The starting design was a 73-residue minibinder whose beta strands lay against a helix and neighbouring loops of its target, a response regulator receiver domain-containing protein from Chryseobacterium.

Target sequence: MTKDYLNVFLIEDDEGKRIFFENIFTDSKIAITTNTFHNVKCVMDLLGEEDILVPEMVWINKSILEKDNSEFLSEIKSDVKFNTMVILIYSEKFKNDEEDDFLVKGANILMKLPDNYKDMKKIVSEIITINWQYHTSGFNKNNFIMKV

Starting binder sequence: NSKPELLYKLDAQVSDDITGTGKLVKYDDKRVLIVAVKIKNQKPQIARYTNPNFVKADIRKGIDKFANEVKSQ

Backbone model:
């Protein structure tokens, strides 16, 4: 194990969702460092810096990814520095064709948001635990895919 | 911006207890194989493989490869 925590980027512009995820991450048994961004451009600007610590995971609201008309997935997955990041897209709803398109473009996890806090905390905790196990075991995360 | 294009899809019975689905998709200059494997009474597991030279015959090979990996978990 190369470190004692997971570094997570959260791309979310809704304050309620930002606070919600941050609280769950803070309560996690696994130590999580969260950096939160309002849009994809801010993340790409930061990742373009020379000495940036690359996060293990990026969590993105689908609506922000769609609004920014971004080549984010293809840019991240085409760069050897970043292609091992686990990309999670979350949304209240996914269309069937849309899910496959995101996976083809490089997303690792598609998370459908449940409508209650208890189920949300459970799903988020499960995702974090699985990714920690993969991170500490040295398992190749590039092929890791989940639909939840 | 290119749009993903489904080239081929295959549904397969890998064994009595295991089924698989493979989709070969073209995206940009790449071919992406999305494989789902379902073991009876379990949630499906999904894998992604990328190779510009994938052809239709590679779909079944990908399903069989991933099914073996899932069985060994």
């Amino acid at each position: 194990m190369t470190k004692d925590y997971l570094n997570v980027f959260l791309i979310e512009d809704d304050e309620g969702k930002r606070i919600f995820f941050e609280n769950i991450f803070t309560d996690s048994k696994i130590a999580i460092t969260t950096n939160t961004f309002h849009n994809v451009k801010c993340v790409m600007d930061l990742l373009g810096e020379e000495d940036i610590l690359v996060p293990e995971m990026v969590w993105i609201n689908k609506s922000i990814l769609e609004k920014d008309n971004s080549e984010f997935l293809s840019e991240i997955k085409s760069d050897v520095k970043f292609n091992t990041m686990v990309i999670l897209i979350y949304s209240e709803k996914f269309k069937n064709d849309e899910e496959d398109d995101f996976l083809v473009k490089g997303a690792n996890i598609l998370m459908k948001l449940p409508d209650n806090y208890k189920d949300m905390k459970k799903i988020v905790s499960e995702i974090i635990t699985i990714n920690w196990q993969y991170h500490t075991s040295g398992f190749n995360k590039n092929n890791f895919i989940m639909k939840v | 911006n290119s749009k993903p294009e489904l080239l081929y899809k295959l549904d397969a019975q890998v064994s009595d207890d295991i089924t698989g689905t493979g989709k070969l998709v073209k995206y940009d200059d790449k071919r992406v194989l999305i494989v789902a494997v379902k073991i009876k009474n379990q949630k499906p597991q999904i894998a992604r493989y990328t190779n510009p030279n994938f052809v239709k015959a590679d779909i079944r090979k990908g399903i069989d490869k991933f099914a073996n990996e899932v069985k060994s978990q």

The binder's P4, V25, Y27, V32 and I34 gathered around V104 on the target helix, and binder K23 formed a salt bridge with target D100, a turn away. On the binder's fourth strand, I46 rested against target I145 and K147, while R48 hydrogen-bonded to the target backbone at L103, G106, A107 and N142. All structures and outcomes here were computed, and only experiments could confirm them. Each trial was built on and compared with the best design so far, called the reference.

Trial 1, A47K, ranked about level with the starting design. The alanine, on the fourth strand, had only grazed target N143 and I145. Lysine leaned more fully on N143, to no evident benefit, and was not kept.

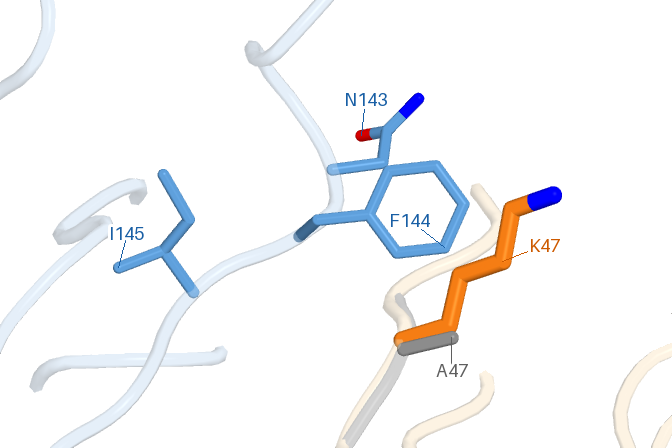
A47K near target N143, F144 and I145, with the old side chain in gray, the new one in orange and target residues in blue. Dashes in these pictures mark polar contacts in a single prediction; the description keeps to bonds found in a majority of the models.

In trial 2, I46Y was predicted to boost binding and became the reference. Tyrosine met the same target residues as isoleucine, I145 and K147, and binder I34 now reached I145 too. A broad aromatic ring may cover I145 and the hydrocarbon stem of K147 better than a small branched side chain.

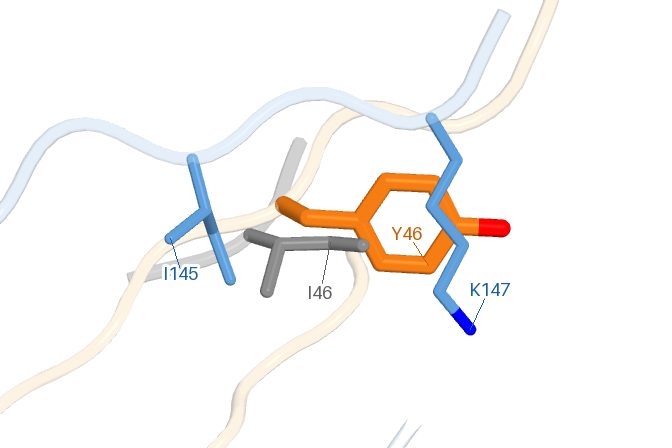
I46Y beside target I145 and K147.

Trial 3 introduced K23Y, which ranked far lower. The lysine had paired with target D100, and with tyrosine there the binder could not be placed reliably on the target. Losing the positive charge opposite that aspartate was the likely cause, and K23 stayed.

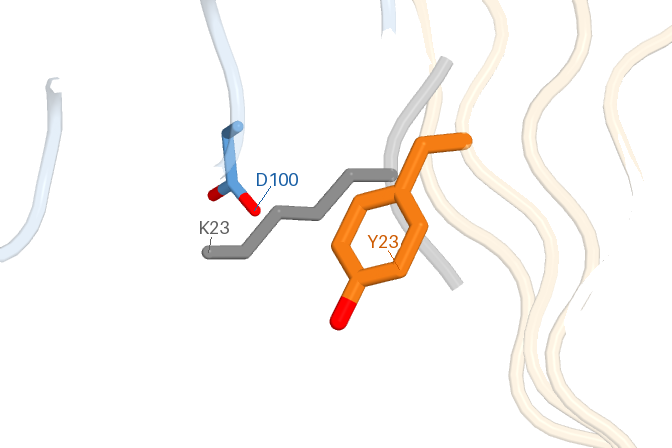
K23Y with target D100.

With V32D in trial 4, the modelled interface deteriorated sharply. The valine had sat against target V104, whereas the variant had no dependable binding mode. Burying a carboxylate against a hydrophobic side chain strips it of water without offering a partner, which plausibly explains the result.

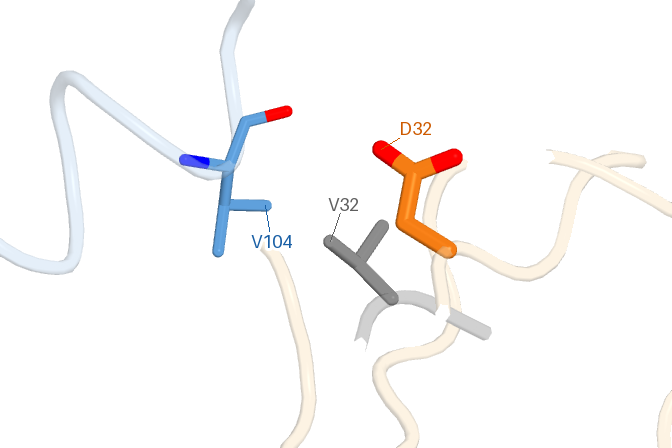
V32D with target V104.

Y27T, in trial 5, was expected to be a much weaker binder. The tyrosine had lain across target V104 and K105, and no convincing complex emerged with threonine. In this background, a short, uncharged side chain may have offered too little to replace those contacts.

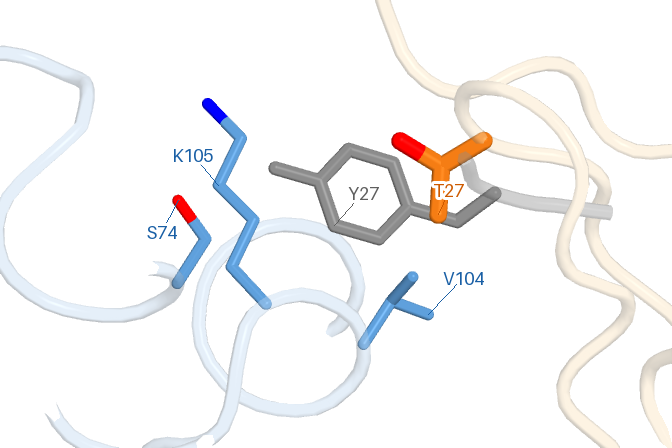
Y27T near target S74, V104 and K105.

Trial 6, I34L, ranked higher and was carried forward. On the binder's third strand, leucine kept the contacts with target L103 and V104 but exchanged I145 for D100. The two side chains are equal in size and similarly hydrophobic, so the gain probably came from shape, with the branch point better placed for the target helix.

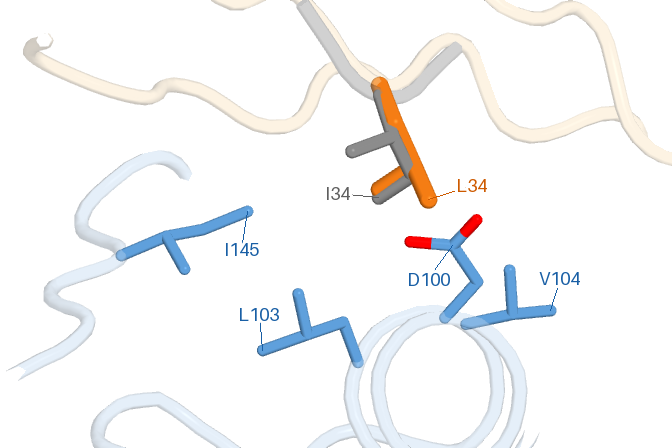
I34L among target D100, L103, V104 and I145.

Trial 7 combined S2T+R48E and was predicted to weaken binding greatly. Binder S2 had made no lasting contact, while R48 had donated hydrogen bonds to the target backbone that glutamate's side chain cannot supply. That made R48E the likelier culprit, although the variant's placement was uncertain and this trial did not separate the two substitutions.

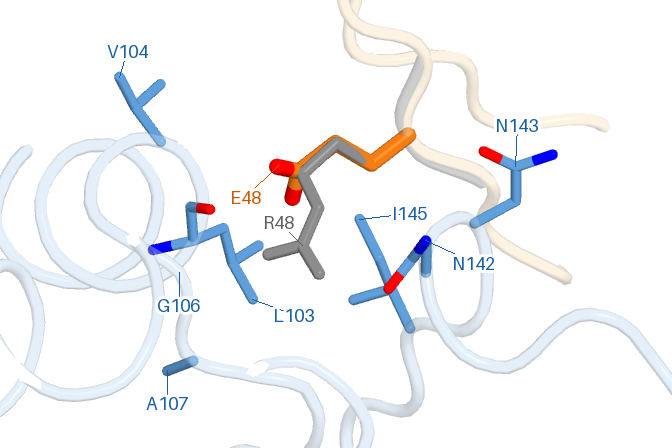
R48E laid onto the earlier design's pose, near target L103, G106, A107 and N142.

In trial 8, Y46W left the ranking essentially unchanged. Tryptophan kept the contact with target K147 but touched M146 in place of I145. Either aromatic ring seemed to serve, and the reference retained tyrosine.

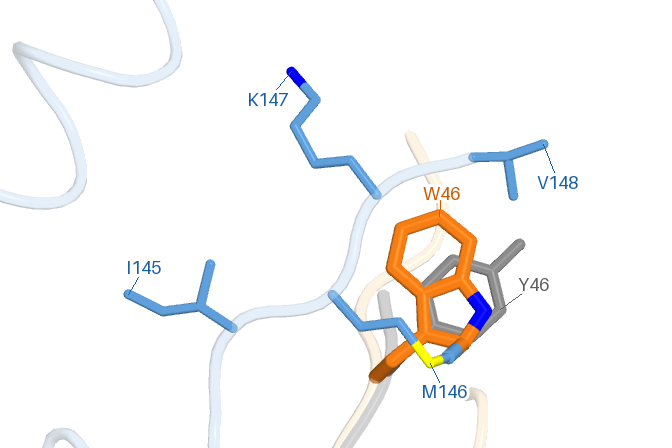
Y46W alongside target I145, M146, K147 and V148.

The substitution in trial 9 was D28K, and the modelled interface improved. The aspartate, in a binder loop, had lacked a steady partner, whereas lysine formed a salt bridge with target E71. Elsewhere, binder K3 gained a salt bridge with target D101. Either pairing may have helped, and this variant became the reference.

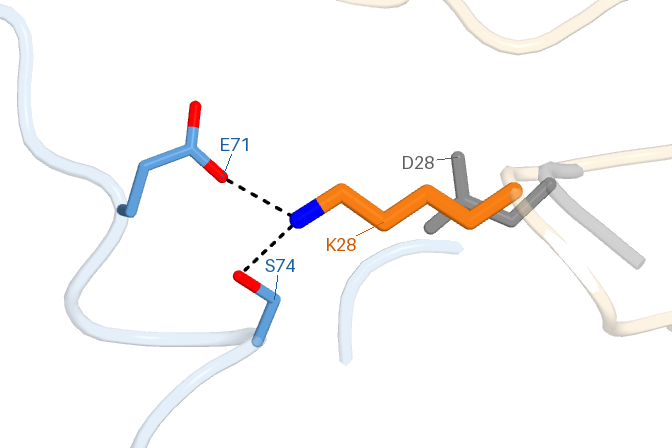
D28K near target E71 and S74.

R48Q, in trial 10, was predicted to diminish binding. Glutamine still touched target I145 but lost arginine's hydrogen bonds to the backbone of L103, G106 and A107. Although glutamine can donate hydrogen bonds, it presumably lacked the reach and the spread of donors that arginine's guanidinium group provides.

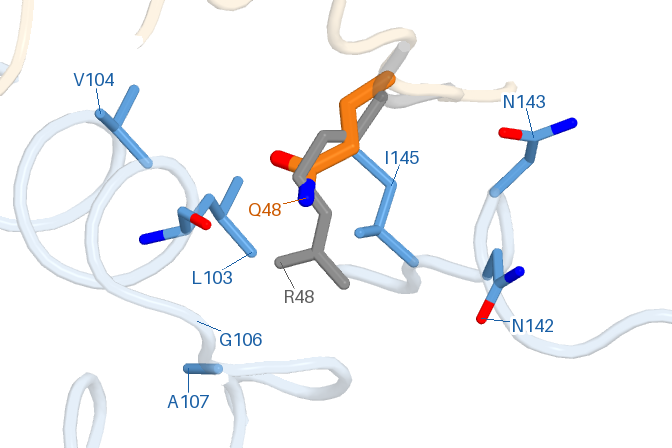
R48Q with target L103, G106, A107 and I145.

Trial 11, Y27E+R48H, ranked far below the reference. It removed both the ring lying on target V104 and K105 and the arginine bonded to the target backbone, and no trustworthy arrangement of the complex was found. How much each substitution cost could not be told.

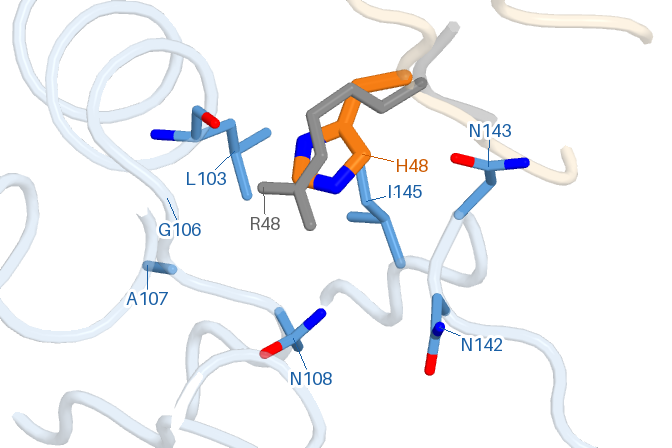
R48H near target L103, G106, A107, N142 and I145.

Trial 12 made K3R, with no appreciable change in predicted binding. Arginine formed the same salt bridge with target D101 as lysine had, suggesting that either positive side chain suited this loop position. K3 was retained.

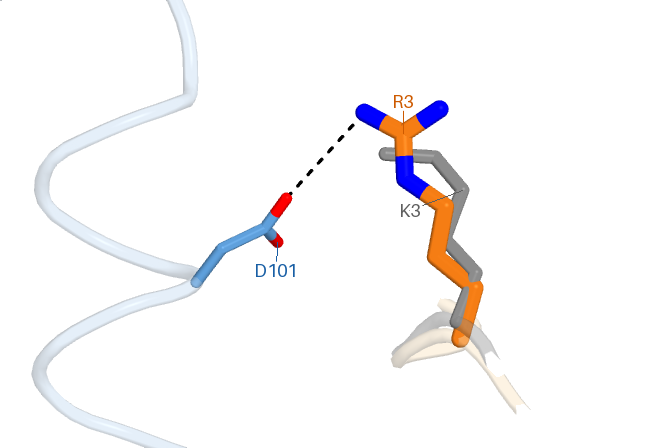
K3R with target D101.

In trial 13, V25Y+K28E was predicted to strengthen binding, and both substitutions entered the reference. Valine had touched only target V104, while tyrosine also lay against D100 and hydrogen-bonded to it. At binder position 28, glutamate gave up the salt bridge with target E71 and sat near that like charge, but gained a hydrogen bond to target S74. Binder K3 also picked up a salt bridge with target D97. The tyrosine's wider coverage is an appealing explanation, but neither substitution was tested alone.

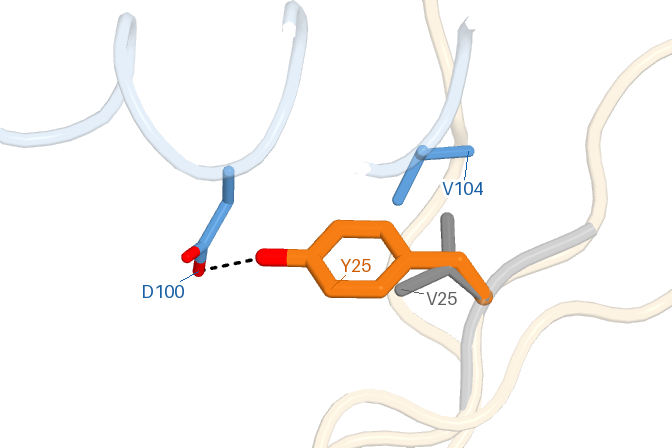
V25Y beside target D100 and V104.

Trial 14 tested R48E by itself, and it ranked far lower. Of arginine's contacts, only the one with target I145 survived, and the hydrogen bonds to the target backbone all disappeared. Arginine had been close to the positively charged target K77, so reversing the charge might have looked attractive. No salt bridge formed, however, and backbone carbonyl oxygens were probably poor neighbours for a carboxylate.

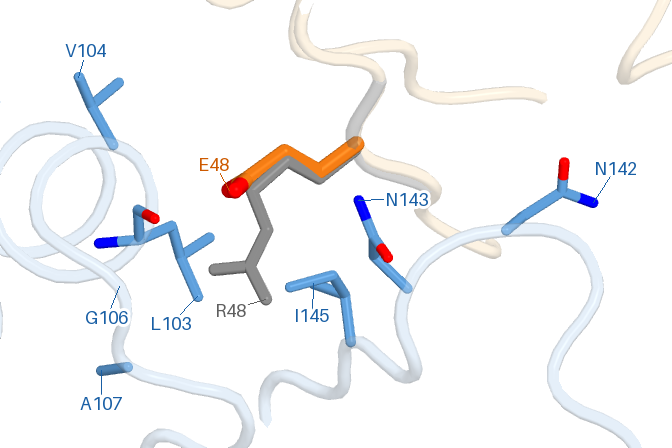
R48E among target L103, G106, A107, N142, N143 and I145.

With Y25K in trial 15, the design was expected to be a far weaker binder. Tyrosine had engaged target D100 and V104, and the lysine variant settled into no well-defined position. Despite the nearby aspartate, a charge apparently could not replace the nonpolar surface that both valine and tyrosine had offered V104.

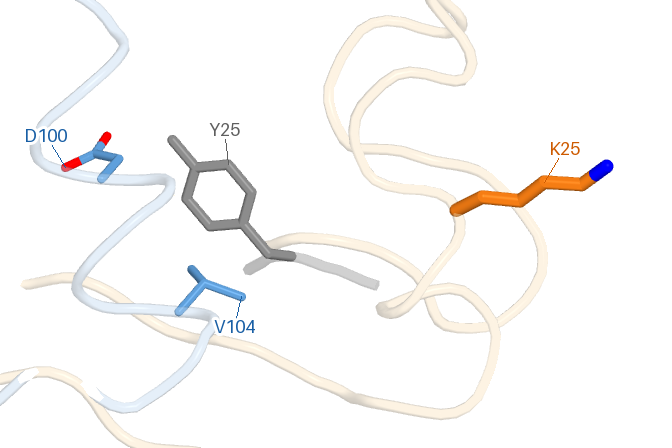
Y25K laid onto the earlier design's pose, with target D100 and V104.

Trial 16, R48I, ranked lower. Isoleucine fitted against target N143 and I145, but the hydrogen bonds to the target backbone were gone. Binder E28 was also no longer close to target E71. Neither that relief nor the nonpolar contact appeared to make up for the arginine.

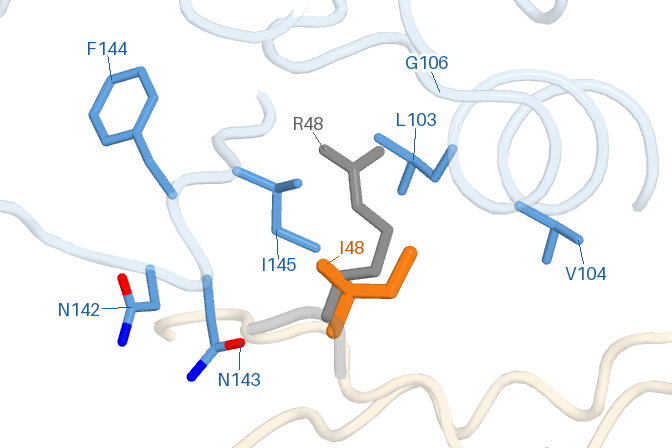
R48I near target L103, G106, N142, N143 and I145.

Y27D, in trial 17, came out about even with the reference and was not adopted. Aspartate preserved the contacts with target V104 and K105 and added a salt bridge to K105. Binder E28 also paired with K105 and no longer sat near target E71. These charge interactions may have offset the lost ring in a way threonine could not, though the two were tried in different backgrounds.

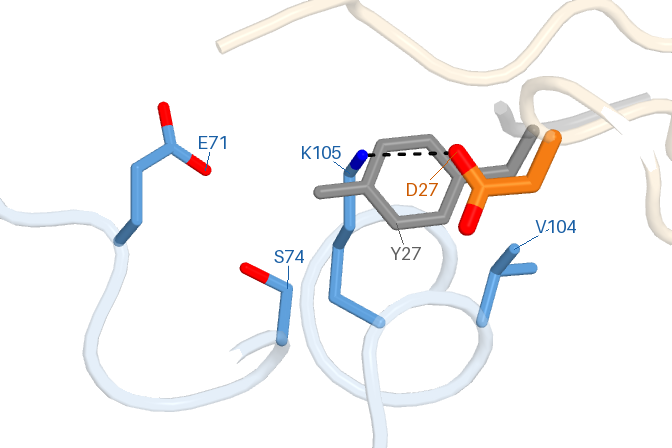
Y27D with target E71, S74, V104 and K105.

In trial 18, V32R made the modelled interface deteriorate severely. Arginine still touched target V104 and even hydrogen-bonded to its backbone, but the binder shifted, and its K3 lost the salt bridges with target D97 and D101. Together with V32D, this suggested a snug site suited to a small nonpolar residue.

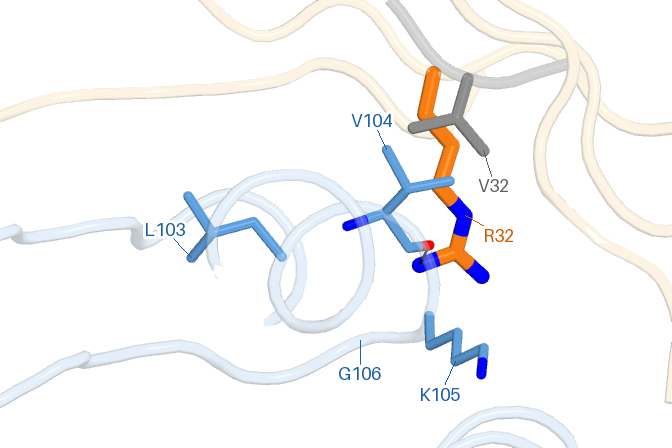
V32R beside target L103, V104, K105 and G106.

The best design overall came from trial 13. It carried V25Y+D28E+I34L+I46Y relative to the start, ranked far higher, and had a confidently predicted interface.

Its sequence: NSKPELLYKLDAQVSDDITGTGKLYKYEDKRVLLVAVKIKNQKPQYARYTNPNFVKADIRKGIDKFANEVKSQ

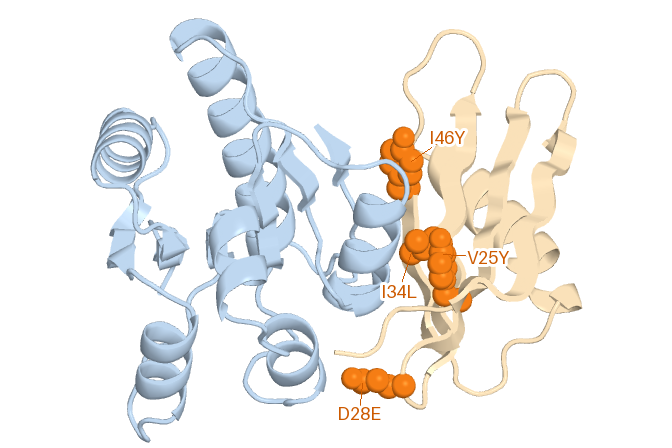
The whole final complex, with the target in pale blue, the binder in pale orange and side chains that differ from the start as orange spheres.

The predictions favored a binder that surrounded target V104 with nonpolar surface, here from P4, Y25, Y27, a compact V32, and leucine in preference to isoleucine at 34. They also favored an aromatic ring at binder position 46, by target I145 and K147, and arginine at 48 to bond with the target backbone, where every replacement ranked lower. Around the rim, positive side chains at binder positions 3 and 23 suited the acidic D97, D100 and D101 of the target. Position 28 was less clear-cut, since lysine and glutamate each appeared in an improved design, and position 27 tolerated an aspartate paired with target K105. The changes to avoid were a charge of either sign at 32, lysine at 25, threonine at 27, tyrosine in place of K23, and any loss of R48.